# Side-chain requirements of a minibinder against a Bacteroidales metalloproteinase

## The site and its chemistry

A surface that mixes exposed hydrophobic side chains with charged ones poses a double problem: a binder must bury the former without leaving the latter stripped of water and short of partners. The site considered here, on a metalloproteinase from Bacteroidales, was of this kind. It was largely helical, with leucine, methionine and aromatic residues interspersed among arginines, lysines and acidic groups.

The target sequence, which may represent a single domain of the protein, was: MEDEQPKRTLPPERRRSVTITVKVSPAQKADIKKLADRCGMSVSSYLLARAYNYRPKARLTDNELAAMKEFAATRADVTNYANALKALSREERLALFRRYDFMLEWGQAINNEMQRLSAFLNRMNIPNALPTETENET

The starting design was an 88-residue minibinder with four helices: NDPFDELQDYGEGLQELYDAALAYIDAMQNGEPDEAFQKFVKIFFEFMNSPEDIANLIFELLAEKDPEFYEEFKDFFEEYFDPFESWD

Folding the sequences together gives this model.
Amino acid sequence: MEDEQPKRTLPPERRRSVTITVKVSPAQKADIKKLADRCGMSVSSYLLARAYNYRPKARLTDNELAAMKEFAATRADVTNYANALKALSREERLALFRRYDFMLEWGQAINNEMQRLSAFLNRMNIPNALPTETENET
Amino acid sequence: NDPFDELQDYGEGLQELYDAALAYIDAMQNGEPDEAFQKFVKIFFEFMNSPEDIANLIFELLAEKDPEFYEEFKDFFEEYFDPFESWD
């Protein structure tokens, strides 16, 4: 039989055919527009998603993507340590944790990953910082 | 699921692990290592046994945004610490 999914997107009762009106301040409107734009969505779609407790994924700027790549690339140290530990027996793993030199190296690997993640998250939360010259210096 | 909230949760776990590691490292120098060791080991296994949502999150963001970079590094993301059950 035919009748599979319609060539159109939605049946009539699920179409957006009615309006809900909310009054906001001009600053609130600008903020909501920016949030929607970061997700590549219309304001209406963004608000509807949030009302259903769905948080859309943000689109990364080139600067944010670069920071994510740095974080992903530095996970190799943590992954390498974990793979080496996984190859050992439980008692051998715990014996490594009792070595001061291993704990220093492990601690440094975790700190590096934390710093790269923190740098990425900070770039995601950079306010509308108007001083774009700062990005050229870092 | 908001990928950035999940990354923040992962970061909080990393911070807890790092703080426990530092406390243990300090205790190794200052003469009370046994309690700090037990705390560190507990937090370490809790962290390593948490769901692997962070790898999937990174896959989703990178595969969508920069598929060439994703292909270069997908082996790191697919070679999880524990692709089978928890650590023994």
């Amino acid at each position: 039989m035919e009748d599979e999914q319609p060539k159109r997107t939605l049946p009539p009762e699920r179409r957006r055919s009615v309006t809900i009106t909310v009054k906001v301040s001009p600053a609130q409107k600008a903020d909501i527009k920016k949030l929607a734009d970061r997700c590549g969505m219309s304001v209406s779609s963004y608000l509807l998603a949030r009302a259903y407790n769905y948080r859309p994924k943000a689109r990364l700027t080139d600067n944010e993507l670069a920071a994510m790549k740095e974080f992903a690339a530095t996970r190799a140290d943590v992954t390498n340590y974990a793979n080496a530990l996984k190859a050992l027996s439980r008692e051998e793993r715990l014996a490594l944790f009792r070595r001061y030199d291993f704990m220093l190296e492990w601690g440094q690997a975790i700190n590096n990953e934390m710093q790269r993640l923190s740098a990425f998250l900070n770039r995601m939360n950079i306010p509308n910082a108007l001083p774009t010259e700062t990005e050229n210096e870092t | 699921n908001d990928p950035f909230d999940e990354l923040q949760d992962y970061g909080e776990g990393l911070q807890e692990l790092y703080d426990a590691a530092l406390a243990y490292i300090d205790a190794m120098q200052n003469g009370e290592p046994d309690e700090a060791f037990q705390k560190f080991v507990k937090i370490f296994f809790e962290f390593m046994n948490s769901p692997e949502d962070i790898a999937n999150l990174i896959f989703e963001l990178l595969a969508e945004k920069d598929p060439e970079f994703y292909e270069e590094f997908k082996d790191f993301f697919e070679e999880y610490f524990d692709p089978f059950e928890s650590w023994d």

Each design was made by applying one or more replacements to the current lead and was then compared with it. All structures and outcomes were computed rather than measured, with the effect of each change inferred from a predicted interface.

## The patch around target F97

When Y24F was applied to the starting design, predicted binding fell sharply. Y24, in binder helix 1, had rested against target F97 and M103 and formed a hydrogen bond to the backbone of F97. Phenylalanine kept the ring and removed only the hydroxyl, yet the variant could not be placed on the target with confidence. The hydrogen bond therefore probably mattered, perhaps because a directional bond to the main chain fixes a ring more precisely than packing alone.

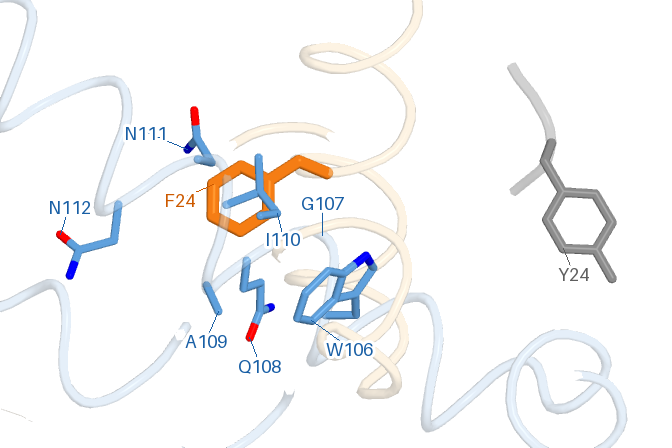
Y24F is laid onto the earlier design's pose near target W106, G107, I110 and N111, with the old side chain in gray, the new one in orange and target residues in blue. In every panel, a dashed line is a polar contact in that particular model; the text follows the consensus of the predictions, so the two can differ.

The F37L variant, modelled in complex with the target, seemed about as good a binder as the current lead. In binder helix 2, F37 had touched target L94, F97 and R98, whereas leucine reached only R98. The pose shifted, bringing binder V41 against target F97 and separating binder L14 from target I110. This adjustment may have compensated for the smaller hydrophobic side chain. The replacement was not carried forward.

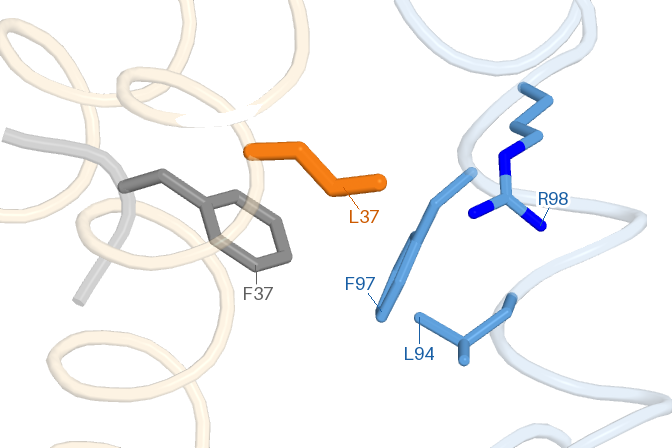
F37L is shown with target L94, F97 and R98.

With F40L, predicted binding weakened greatly. F40, one turn further along binder helix 2, had lain against target F97, M103 and W106, and no reliable pose emerged for the leucine variant. Leucine is also hydrophobic, so the likelier deficit was one of shape: a broad, flat ring can cover aromatic and methionine side chains that a shorter, branched group may not reach.

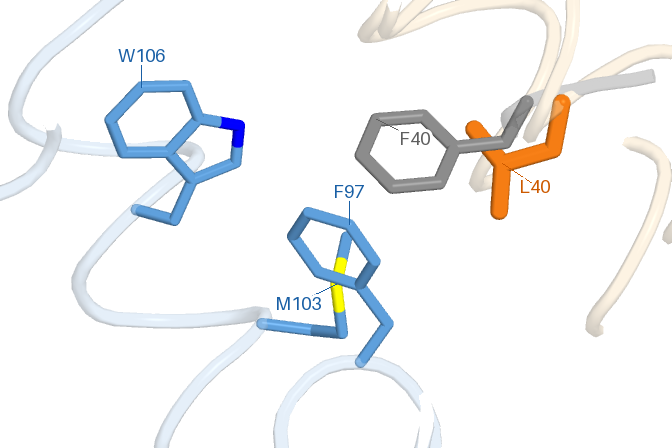
F40L is laid onto the earlier design's pose beside target F97, M103 and W106.

When P3Y, M28Y and F76R were applied together, predicted binding went down. In binder helix 1, P3 had made no persistent contact and M28 had leaned on target R98 and Y100, while F76 in helix 4 had touched target A76. The design exchanged a flexible methionine for a rigid ring and a hydrophobic contact for a charge. Its placement was uncertain, however, and the loss could not be assigned to any one replacement.

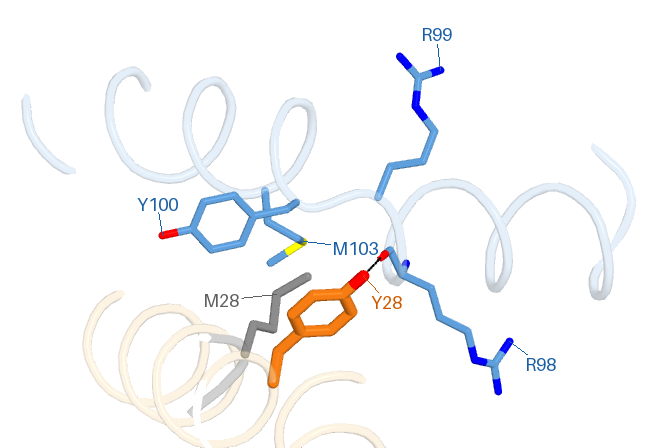
M28Y is shown with target R98, R99, Y100 and M103.

## Binder helix 2 and its surroundings

The F45Y variant, modelled on the target, appeared to be a far stronger binder. F45 in binder helix 2 had lacked a steady partner, but tyrosine packed against target R90 and hydrogen-bonded to R93. Binder Q15 also gained a contact with target P131. Tyrosine suits an arginine-rich surface because its ring can lie along one side chain while its hydroxyl accepts a hydrogen bond from another, which plausibly explained the gain. This design became the current lead.

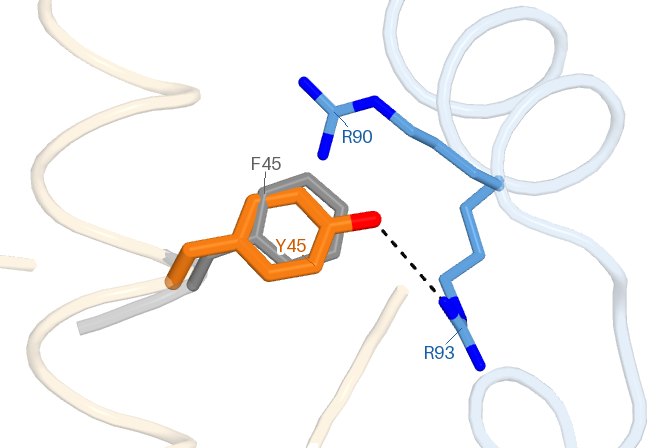
F45Y is shown with target R90 and R93, with the old binder laid onto the new pose.

With M28L, F40L and I58A, binding was predicted to weaken severely. In the current lead, binder M28 had contacted target Y100, binder F40 had met target F97, M103 and W106, and I58 in binder helix 3 had rested on target F71. The variant had no well-defined pose. Because F40L had been damaging alone, it may have sufficed here, and the effects of the other two replacements remained unresolved.

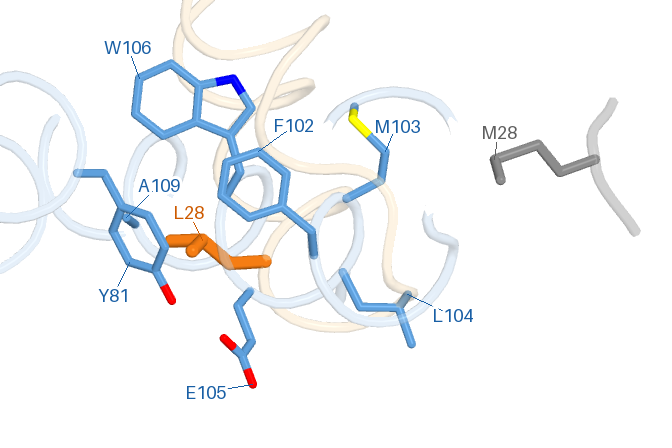
M28L is laid onto the earlier design's pose, with target F102, M103, L104 and W106 among the residues drawn.

When F40Y, F73K and D88Q were introduced, predicted binding went up. Binder Y40 retained the packing against target F97 and M103 and now hydrogen-bonded to W106, whose indole NH is a natural partner for a hydroxyl. Position 73 in binder helix 4 made no lasting contact before or after. At the binder's C terminus, D88 had formed a salt bridge with target R93 and a backbone hydrogen bond to R90, whereas Q88 made a backbone hydrogen bond to R93.

Elsewhere, binder Y45 gained a hydrogen bond to target R90, and binder F44 and W87 reached target R93 and A82, respectively. Binder Q15 lost target P131, and binder Y24 lost its packing against target F97. The new bond at position 40 was an attractive explanation, but no design isolated it. All three replacements passed into the current lead.

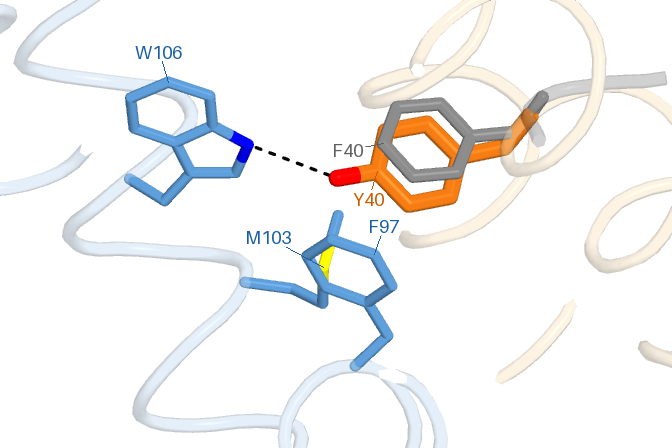
F40Y is shown with target F97, M103 and W106.

## The surfaces around target L60 and I110

The F69V variant seemed essentially unchanged as a binder in the modelled complex. F69 in binder helix 4 had lain against target K69, and valine touched target L60 instead, while binder F84 gained contacts with target R75 and T79. The ring thus appeared dispensable when other packing was available. The current lead was retained.

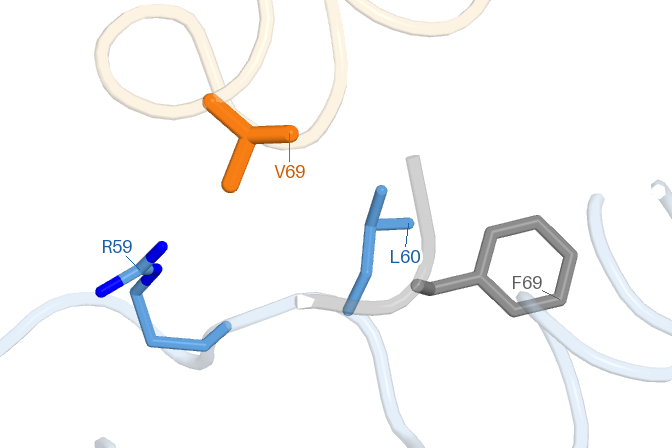
F69V is shown with target R59 and L60, with the old binder laid onto the new pose.

With L14Y, predicted binding deteriorated markedly. L14 in binder helix 1 had fitted against target E113 and M114, and the tyrosine variant yielded no trustworthy pose. Closely apposed helices leave little spare volume, so the longer, rigid side chain may have been difficult to accommodate.

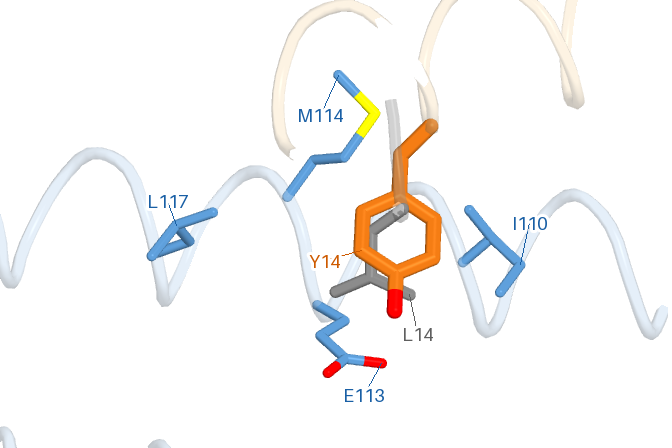
L14Y is shown with target I110, E113, M114 and L117.

When L17F was applied one turn along the same binder helix, predicted binding dropped steeply. Leucine had touched target I110, and phenylalanine reached W106 as well. The pose shifted, however: binder Y10 lost its packing against target E113, binder F44 left target R93, and binder Y45 lost its hydrogen bond to target R90. The added bulk seemed to gain a local contact at the expense of the wider fit.

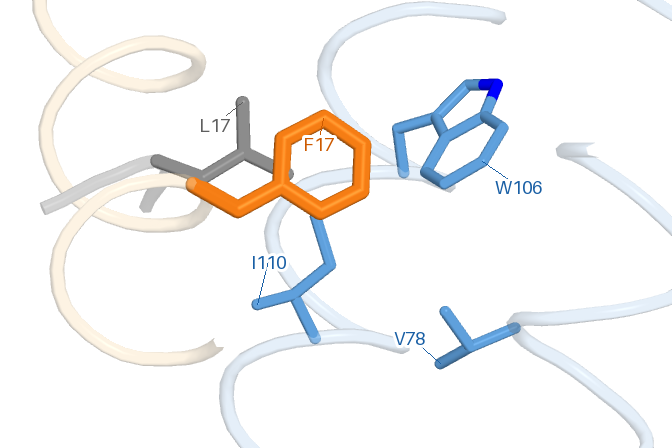
L17F is shown with target V78, W106 and I110.

The modelled F69L variant appeared to bind about as well as the current lead. Leucine in binder helix 4 exchanged the contact with target K69 for target L60 and L65, a reasonable hydrophobic match. Binder Y80 gained target A72 and binder F84 gained target R75 and A82, while binder F44 and W87 lost target R93 and A82, respectively. These changes apparently balanced, and the replacement was not kept.

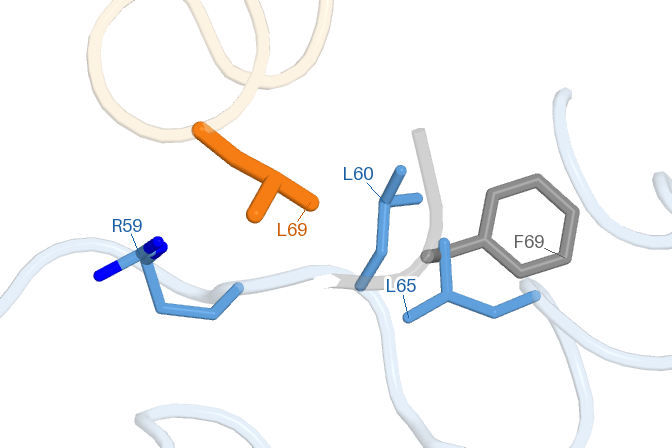
F69L is shown with target R59, L60 and L65, with the old binder laid onto the new pose.

## Polar and hydrophobic contacts across the binder helices

With Y40F, Y45M and L61I, computed binding became much weaker. Binder F40 still lay against target F97, M103 and W106 but could not form the hydrogen bond to W106. Binder M45 made no stable contact, forfeiting the bonds to target R90 and R93, and the neighbouring binder F44 also lost R93. In binder helix 3, L61 had only grazed target A58 and L60, whereas isoleucine packed against L60. Given the large effect of F45Y alone, removal of that tyrosine was probably important, although its share could not be separated.

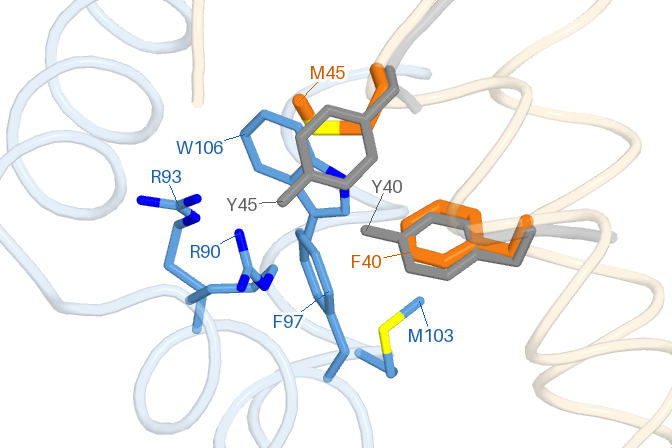
Y40F and Y45M are shown with target R90, R93, F97, M103 and W106.

When F69M was applied, predicted binding stayed roughly flat. Like leucine, methionine met target L60 and L65 in place of K69. Binder K65 gained a hydrogen bond to the backbone of target M124, and binder Y80 and F84 reached target A72 and R75, respectively. These additions brought no evident benefit, and F69 remained in the current lead. The position seemed to accept hydrophobic side chains of quite different shapes.

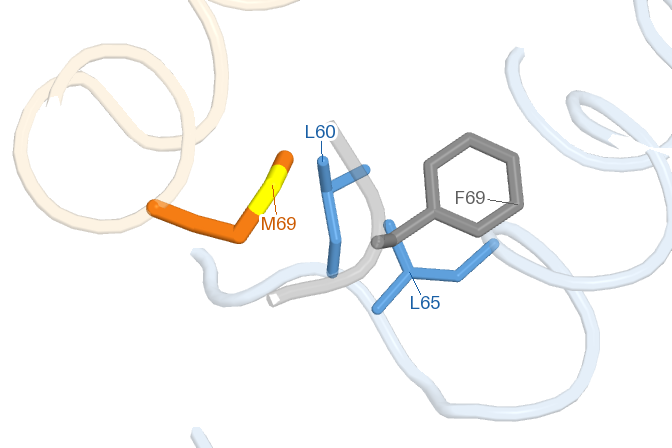
F69M is shown with target L60 and L65, with the old binder laid onto the new pose.

The variant combining L14Q, I58M and D66E was modelled as a far weaker binder. Binder L14 had packed against target E113 and M114, binder I58 had lightly brushed target M68 and F120, and D66 in a binder loop had formed a salt bridge with target K69. No dependable pose was obtained. A polar glutamine at position 14 may have spoiled the packing, consistent with the result for tyrosine, but the other replacements could also have contributed.

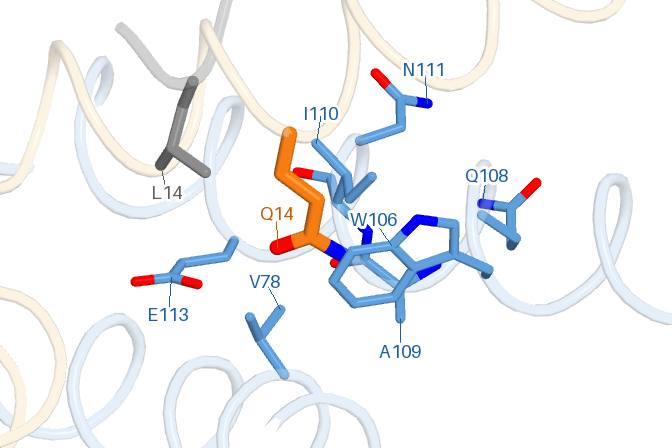
L14Q is laid onto the earlier design's pose, with target W106, I110, N111 and E113 among the residues drawn.

With I25Y, predicted binding declined greatly. I25 in binder helix 1 had nestled among target Y100, M103 and L104. Tyrosine kept the contact with Y100 and added a hydrogen bond to it, but lost M103 and L104, while binder F44 parted from target R93. The new polar bond apparently could not repay the loss of compact hydrophobic packing.

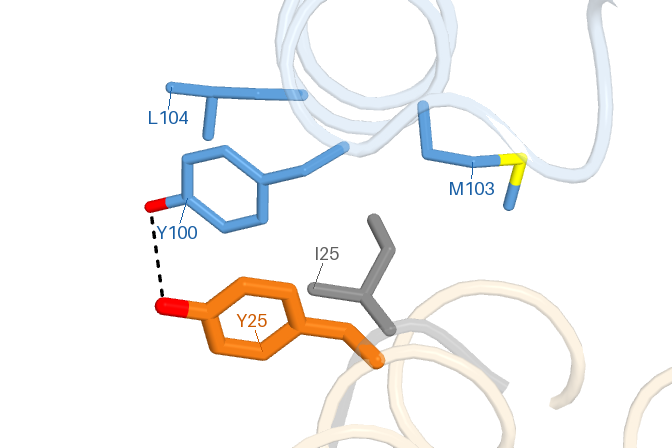
I25Y is shown with target Y100, M103 and L104.

When F37A, M48Y and E78D were combined, predicted binding fell far below that of the current lead. In binder helix 2, F37 had covered target L94, F97 and R98, and M48 had touched target A82 and W106. E78 in binder helix 4 had no regular partner. Alanine may have removed more surface than the tolerated leucine, or tyrosine may have crowded position 48, but the variant could not be positioned reliably and the cause remained open.

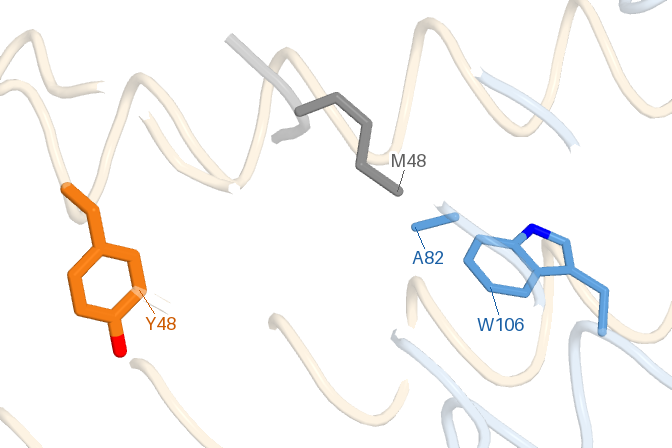
M48Y is laid onto the earlier design's pose beside target A82 and W106.

The L17Y variant, modelled with the target, seemed a much weaker binder. Tyrosine preserved the contact with target I110 and both packed against and hydrogen-bonded to W106, but the pose shifted and binder F44 lost target R93. Phenylalanine had behaved similarly, suggesting that an aromatic ring was too large for this part of binder helix 1, with or without a hydroxyl.

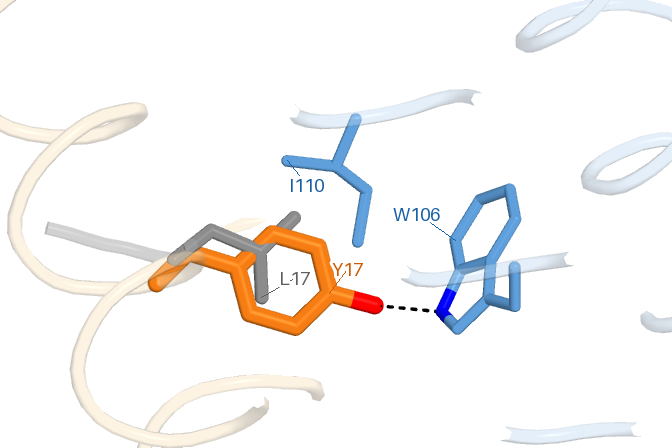
L17Y is shown with target W106 and I110.

## Binder helix 4 and the C-terminal loop

With F76E, W87F and Q88M, predicted binding improved. In binder helix 4, E76 exchanged the phenylalanine's contact with target A76 for a salt bridge with target K69. In the terminal loop, binder W87 had touched target A82, L85, K86 and R93, whereas F87 lay against target R75, T79 and A82. Binder M88 packed against target K86 in place of the glutamine's backbone hydrogen bond to R93.

Further away, binder Y24 regained its packing against target F97, binder K65 bonded to the backbone of target M124, and binder F69 met target T61, while binder L62 lost target M68. Both charge pairing and a reseated terminal loop may have helped, but their contributions were not separated. All three replacements were kept.

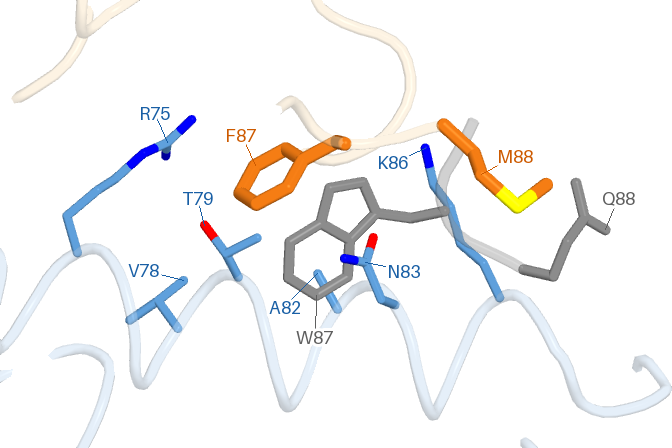
W87F and Q88M are shown with target R75, T79, A82 and K86, with the old binder laid onto the new pose.

## The interface as a whole

This last design was the best overall and was predicted to bind far better than the starting design. It carried F40Y, F45Y, F73K, F76E, W87F and D88M relative to the start.

Its sequence was: NDPFDELQDYGEGLQELYDAALAYIDAMQNGEPDEAFQKYVKIFYEFMNSPEDIANLIFELLAEKDPEFYEEKKDEFEEYFDPFESFM

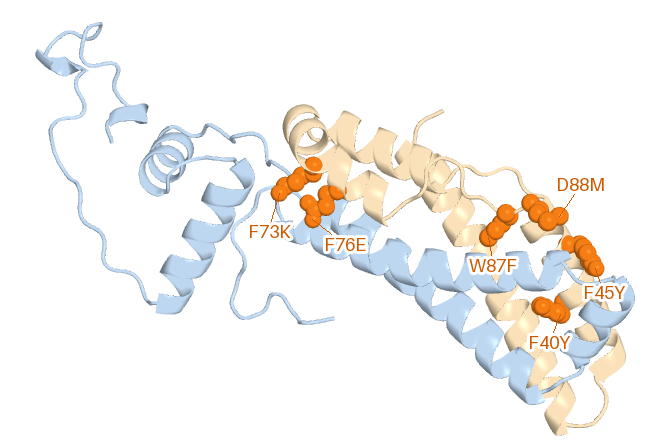
The final complex is shown with the target in pale blue, the binder in pale orange and the side chains that differ from the start as orange spheres.

The predictions favoured a binder whose tyrosines combined packing with hydrogen bonding. The clearest cases were binder Y24, bonded to the backbone of target F97, and binder Y45, engaging target R90 and R93. Binder position 40 called for an aromatic ring against target F97, M103 and W106. Tyrosine there, like binder E76, F87 and M88, was favoured only as part of a combination.

Along binder helix 1, the predictions preferred compact aliphatic side chains: leucine at 14 and 17, facing target M114 and I110, and isoleucine at 25, facing target Y100, M103 and L104. Binder position 37 tolerated leucine, and position 69 accepted valine, leucine or methionine. The changes to avoid were aromatic bulk at binder positions 14, 17 and 25, removal of the ring at 40, and loss of the hydroxyl at 24 or 45. In these models, an added hydrogen bond did not compensate for disturbing the surrounding fit.